User: What surface does the binder cover on this target, a polyketide cyclase from Sulfuriferula?

The target sequence is MDWSHIIIPEIPVAAILQHCTLANLPRLCTDVYHVEDIVADGSTARTECLWGVFELECRPIRNGIRYALTSCPNAFQWTVTSRHGETVVHGSINQMTPDPEFAESIAEFLQNFHSGLRQQAHRNDNPPSEP

The starting design, a 94-residue minibinder, is SKEKEFDKIFEKFKKEIEKLAEEYVKKHNVDKAKESFGFFIYHAENMDDEKSLQELLNRLENIFEQIGKEDKELLNKFKKAVIEFFKEVEKLYQ

Predicted structure:
Amino acid sequence: MDWSHIIIPEIPVAAILQHCTLANLPRLCTDVYHVEDIVADGSTARTECLWGVFELECRPIRNGIRYALTSCPNAFQWTVTSRHGETVVHGSINQMTPDPEFAESIAEFLQNFHSGLRQQAHRNDNPPSEP
Amino acid sequence: SKEKEFDKIFEKFKKEIEKLAEEYVKKHNVDKAKESFGFFIYHAENMDDEKSLQELLNRLENIFEQIGKEDKELLNKFKKAVIEFFKEVEKLYQ
């Protein structure tokens, strides 16, 4: 099962790589409470989120970034990719017919991530005032 | 451009997966199989490294397990299509 959210105009891939890190994930999504034990290259960590504690991966892909809960039995993963004038936040799990309450929680997670990413993109489009 | 060449390679791959999915549905009489391979195609579009190859191959095995219709010959055809896709993309961006 999968979910999608679209952002227009597209966010440049360089900005996706800048914002979509393991360290920044709690700021992008309120359902991620914290991320710890981030390895030196920033590719893996441990996270506490609304579903519990998981091993977490974040790595670049062709047109953006991929996050995965690598210890999740449902294989939850989501991507942020920019092509053809739009940015897509896409998430999926390995279950064809998940429990409806669980499916709703994934939809909320991805909506919250999508909202946080849009806010970060708008902030960068408007240069901050120097303190 | 390389991006236009990638789109051609991906369309060839997409058509092969769709053909194999049609064979699966027809052979095993399982209509839900098409949906499972649809999102698989989406995952392949933006993934082109060795780790992504392994993840996509594992996801194929999981799809076959969840459908509950074992077919080693057809699974190998799907895996071959994925491997060929990654080889063509590697040559393009070499």

Reply: It covers several strands and their adjoining loops. The target's Arg59, Arg62, Arg66 and Arg83 give one part a positive charge, while His90, Ser92 and Met96 offer polar and nonpolar contacts. Every structure and binding change here is a computed prediction, unconfirmed by measurement.

User: If the binder's Ile67 to Val swap were made, would binding suffer?

Reply: No, predicted binding holds steady. Both side chains, on helix 3, rest against the target's Met96, so the extra carbon of isoleucine seems dispensable. The starting design stays in place.

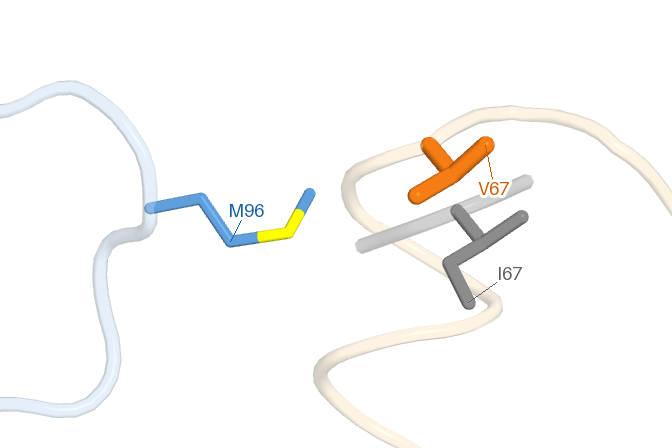
Ile67 to Val beside the target's Met96, with the old side chain gray, the new one orange and target residues blue. Here and below, any dashes link polar atoms that lie close in one sampled model; the text follows the consensus of the predictions, so the two can differ.

User: What do Phe6 to Leu, Glu45 to Asp and Glu55 to Asn do to the interaction?

Reply: They loosen it greatly in the prediction, leaving no reliable pose. Originally, Phe6 lies against the target's Arg62, Glu45 pairs with its Arg83, and Glu55 with its Arg59 and Arg66. Shorter reach and a lost charge could both matter, but the swaps cannot be judged separately.

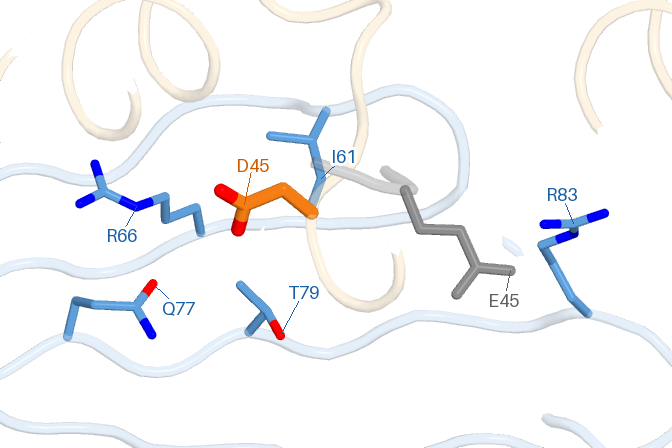
Glu45 to Asp, overlaid on the earlier pose, with the target's Ile61, Arg66 and Arg83.

User: Might a candidate with Tyr42 to Phe, Lys51 to Phe and Leu57 to Lys bind more poorly?

Reply: Yes, far poorer binding is expected, and its placement is uncertain. Before the swaps, Tyr42 leans on the target's His90 and Lys51 forms a salt bridge with its Glu57, which phenylalanine cannot do. The binder's Leu57 has no lasting target contact, so lysine there might disturb the binder's own fold.

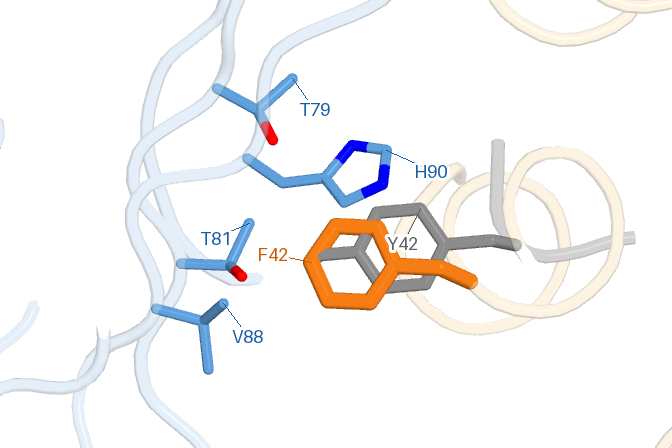
Tyr42 to Phe near the target's Thr81, Val88 and His90.

User: Is it correct that Lys32 to Phe, His43 to Ser and Glu45 to Asp together outperform the best design so far?

Reply: Incorrect; they are predicted to underperform badly, with no dependable pose. On helix 2, Lys32 only grazes the target's Met96 and Thr97, but His43 contacts its Gln77 and Ser92, and Glu45 its Arg83. Shortening those two may put their partners out of reach. Asp45 appears in two failed candidates, though never alone.

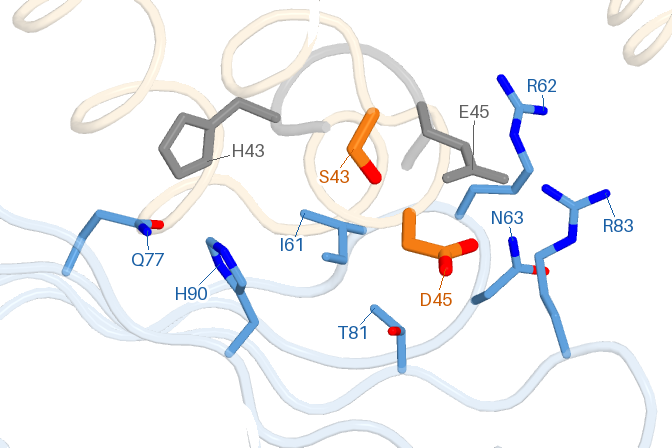
Glu45 to Asp and His43 to Ser, overlaid on the earlier pose, with the target's Gln77, Arg83 and His90.

User: Would binding suffer with Glu3 to Asp, His43 to Gln and Asn46 to His?

Reply: No, predicted binding improves, and all three carry forward. On helix 1, Asp3 pairs with the target's Arg62, where Glu3 pairs with Arg83. Gln43 keeps the hydrogen bond to the target's Ser92 but leaves Gln77. His46 retains the backbone hydrogen bond with the target's Arg62 and the packing on Thr81, while dropping a bond to Asn63. These contacts don't reveal which swap helps.

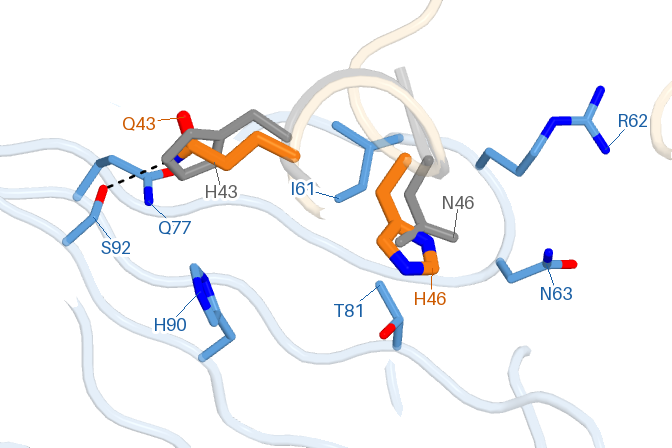
Asn46 to His and His43 to Gln with the target's Arg62, Thr81 and Ser92.

User: Say what Lys51 to Tyr and Ile67 to Leu do to the interaction.

Reply: They are predicted to loosen it sharply. Tyr51 gives up lysine's salt bridge with the target's Glu57 and only brushes its Arg59, which also loses its pairing with the binder's Glu55. Leu67 still meets the target's Met96. The disrupted charge network is the likelier cause, though neither swap is isolated.

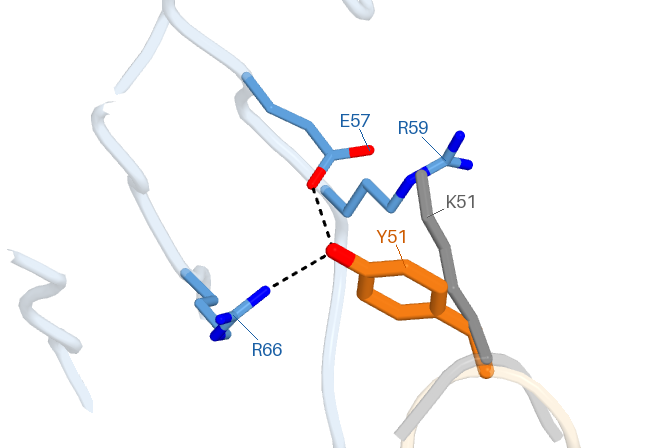
Lys51 to Tyr beside the target's Glu57, Arg59 and Arg66.

User: Might Ile67 to Ala be expected to bind more poorly?

Reply: No; it should bind better, and it joins the best design so far. Alanine largely withdraws from the target's Met96, while the binder's Gln66 trades a hydrogen bond to the backbone of the target's Asn94 for packing against that residue. A small side chain may let helix 3 settle more comfortably.

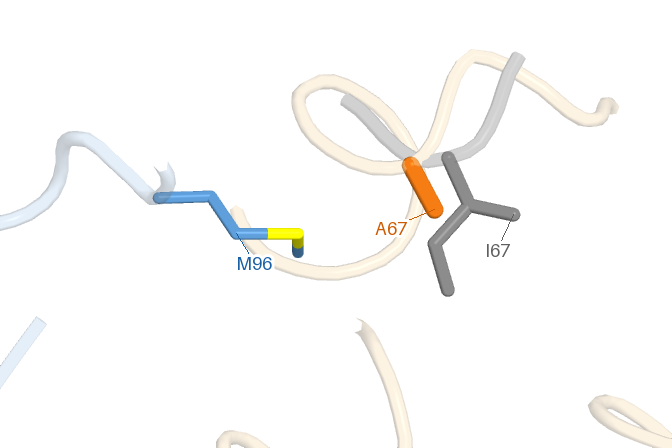
Ile67 to Ala next to the target's Met96.

User: Does Met47 to Ile outperform that design?

Reply: No, it underperforms in the prediction. Met47, in the loop between helices 2 and 3, lies against the target's Arg66; isoleucine merely skims Arg62. The binder's His46 and Asp48 gain contact with the target's Ile61, but Asp48 exchanges its Arg62 salt bridge for a bond to that residue's backbone. The loop probably fits better with a flexible, unbranched side chain.

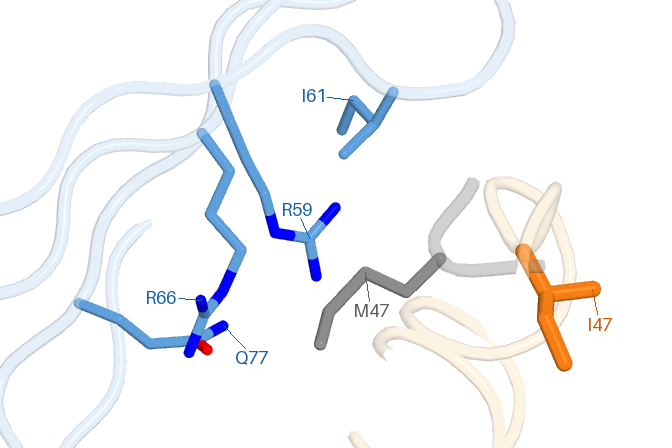
Met47 to Ile with the target's Arg59, Ile61 and Arg66.

User: If Asp48 to Phe were made, would binding suffer?

Reply: Yes, modelled binding weakens. The ring still lies against the target's Arg62, but the salt bridge goes, along with hydrogen bonds to that arginine from the binder's His46 and Tyr93. Packing apparently cannot replace the negative charge in this loop.

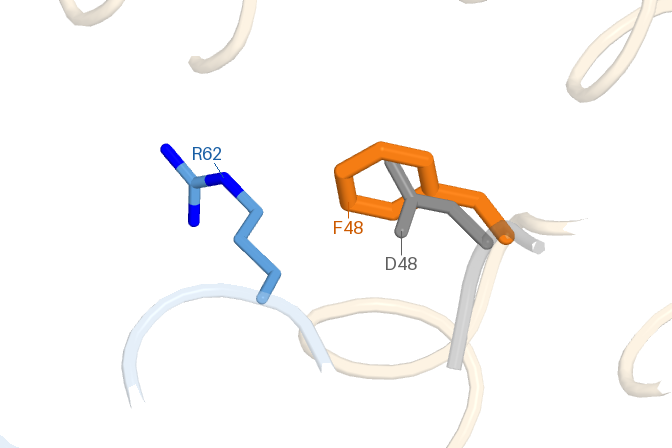
Asp48 to Phe against the target's Arg62.

User: What do Glu35 to Lys, Ser36 to Ala and Asp49 to Asn do?

Reply: They loosen the predicted interaction considerably. Lys35 removes a like-charge clash with the target's Asp2 but hardly contacts it, and Ala36, like serine, only grazes the target's Met96. Neutral Asn49 loses the loop's salt bridge with the target's Arg59, a plausible but unisolated cause.

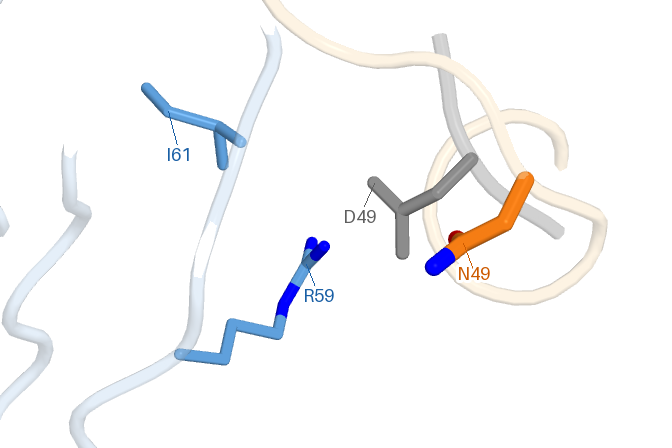
Asp49 to Asn near the target's Arg59 and Ile61.

User: Might Gln43 to Ile with Lys51 to Val bind more poorly?

Reply: Yes, much poorer binding is expected. Ile43 cannot keep the hydrogen bond to the target's Ser92 and just brushes Gln77. Val51 loses the target's Glu57 and Arg59, and the binder's Glu55 again parts from that arginine. Both new side chains are short and nonpolar where long, polar ones seem useful.

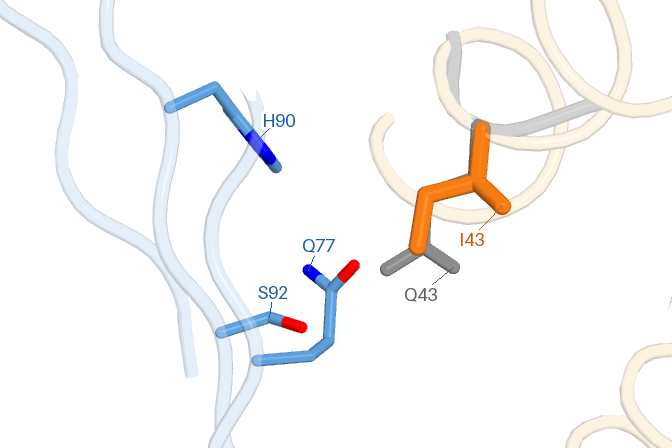
Gln43 to Ile with the target's Gln77, His90 and Ser92.

User: Is it correct that Phe6 to Glu, Glu45 to Tyr and Glu55 to Asp together beat the best design so far?

Reply: Incorrect; the prediction falls far short and settles on no clear pose. The swaps remove the ring lying on the target's Arg62 and shorten the acid that bridges its Arg59 and Arg66. Glu45 is only lightly engaged with the target's Arg62 and Arg83 beforehand, but tyrosine adds bulk there. Any of these could contribute.

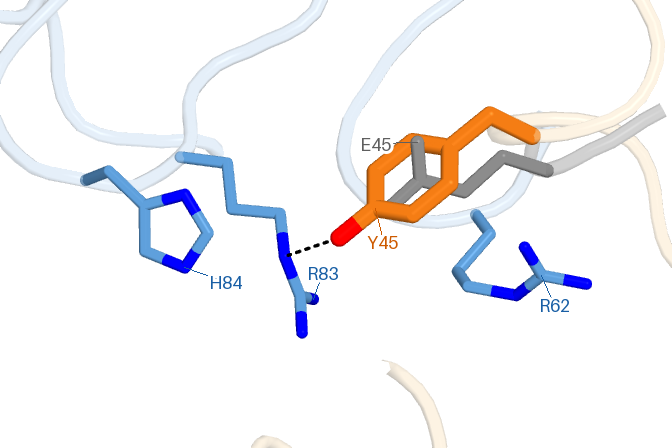
Glu45 to Tyr, shown with the target's Arg62, Arg83 and His84.

User: Would binding suffer with His28 to Tyr and Glu35 to Ser?

Reply: No, it is predicted to improve, and both swaps are kept. Position 28, on helix 1, has no lasting target contact with either residue. Ser35 removes the negative charge near the target's Asp2, and the binder's Phe39 gains packing on the target's Met1. Relieved repulsion is a reasonable explanation, though Tyr28 may also contribute.

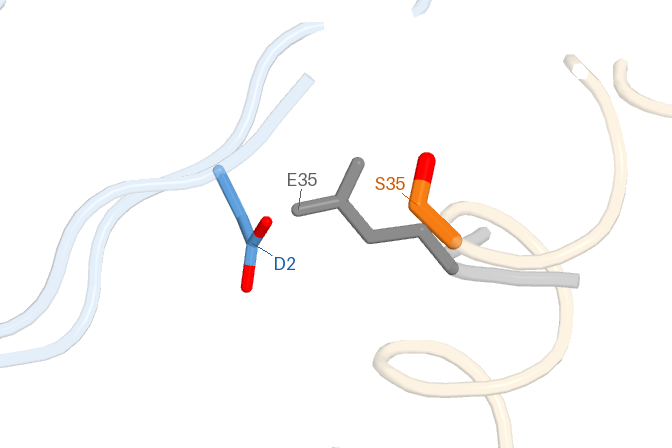
Glu35 to Ser near the target's Asp2.

User: Say what Ala67 to Glu does to the interaction.

Reply: It loosens it greatly, according to the prediction. Glutamate restores packing on the target's Met96, and the binder's Arg59 gains a hydrogen bond to the target's Ser92. However, the binder's Phe39, Gln43 and Gln66 lose contacts with the target's His90, Ser92 and Asn94, respectively. A long, charged side chain beside methionine may shift the helices.

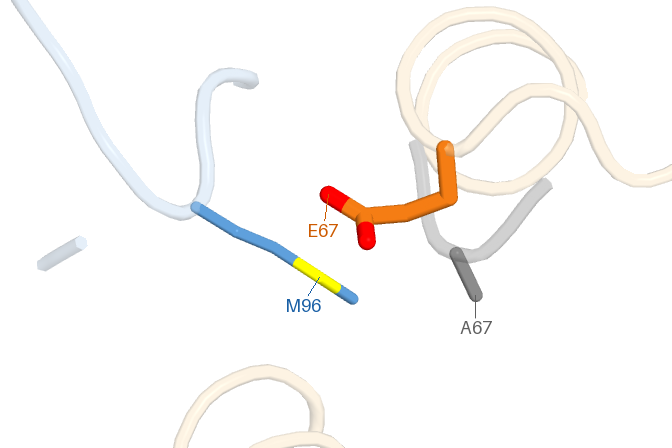
Ala67 to Glu beside the target's Met96.

User: Might Phe39 to Arg be expected to bind more poorly?

Reply: Yes, far more poorly in the model. From helix 2, Phe39 spans the target's Met1, Asp2, His90 and Ser92. Arginine keeps the others but loses His90 and forms no salt bridge with Asp2. The binder's Tyr42 also loses its hydrogen bond to the target's Thr81. A flat ring seems to suit this patch.

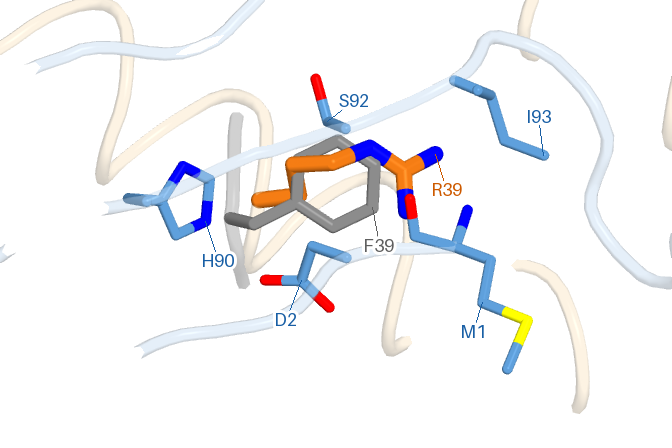
Phe39 to Arg with the target's Met1, Asp2, His90 and Ser92.

User: Does Ser36 to Ile outperform the best design so far?

Reply: No, it is predicted to underperform by a wide margin. Isoleucine presses on the target's Met96, which serine only grazes. Some contacts appear elsewhere, but the binder's Lys32 loses Met96, Gln66 loses the target's Asn94, and Tyr93 loses its hydrogen bond to the target's Arg62. The added bulk may tilt the binder.

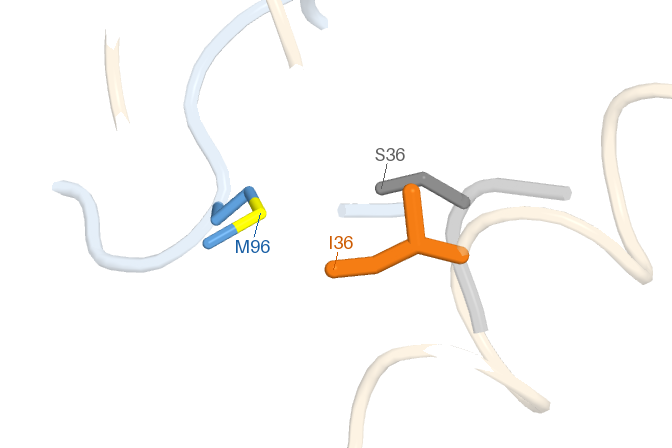
Ser36 to Ile against the target's Met96.

User: If Phe6 to Met and Tyr42 to Leu were made, would binding suffer?

Reply: Yes, predicted binding drops steeply. Met6 still rests on the target's Arg62, but Leu42 loses tyrosine's hydrogen bond to the target's Thr81 and its packing on His90. The binder's Phe39 and Gln43 also lose contacts, and new polar links to the target's Asp2 and Asn94 do not compensate. This points toward position 42, without clearing Met6.

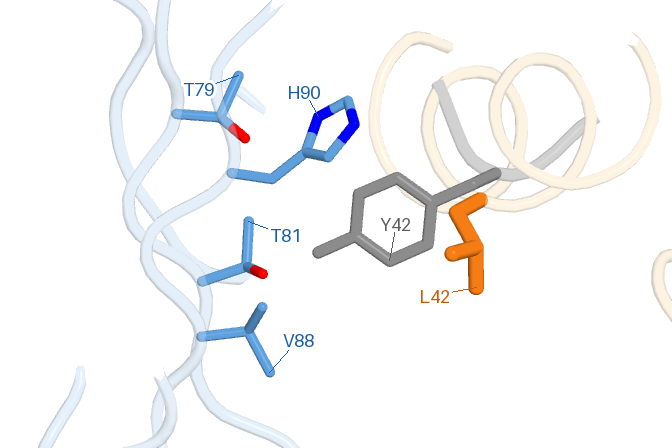
Tyr42 to Leu with the target's Thr81, Val88 and His90.

User: Which design is best overall?

Reply: The one combining Glu3 to Asp, His28 to Tyr, Glu35 to Ser, His43 to Gln, Asn46 to His and Ile67 to Ala. It is predicted to bind far better than the start, with a confidently modelled interface.

Its sequence is SKDKEFDKIFEKFKKEIEKLAEEYVKKYNVDKAKSSFGFFIYQAEHMDDEKSLQELLNRLENIFEQAGKEDKELLNKFKKAVIEFFKEVEKLYQ

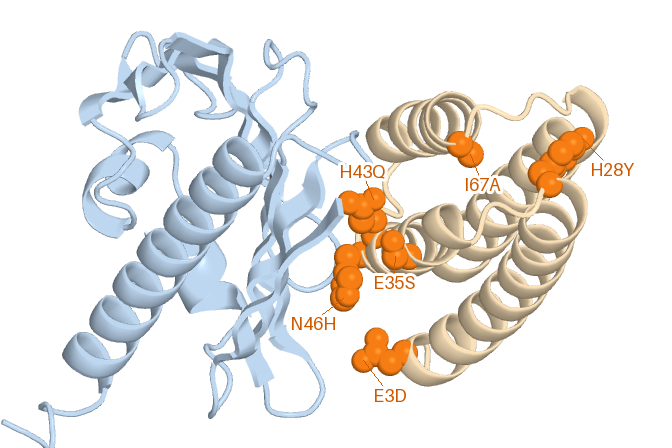
The final complex, with the target pale blue, the binder pale orange and side chains that differ from the start as orange spheres.

User: What does this target want from a binder?

Reply: The predictions favor acids facing its arginines: the binder's Asp48 at Arg62, Asp49 at Arg59, Glu55 at Arg59 and Arg66, and Asp7 and Glu45 at Arg83. The binder's Lys51 complements the target's Glu57, flexible Met47 lies on its Arg66, and Phe6 and Tyr93 pack on its Arg62.

Along the target's strands, they favor the binder's aromatic Phe39 and Tyr42 over His90, His46 against Thr81, and a hydrogen-bonding side chain such as Gln43 at Ser92. Support is most direct for binder positions 36, 39, 47, 48 and 67, each changed alone; the rest comes from grouped swaps and modelled contacts.

Near the target's Met96, they favor small residues at binder positions 36 and 67. They argue against bulk at 36, a long acid at 67, arginine at 39, branching at 47, stripping charges from the salt-bridge network and, more tentatively, an acid beside the target's Asp2.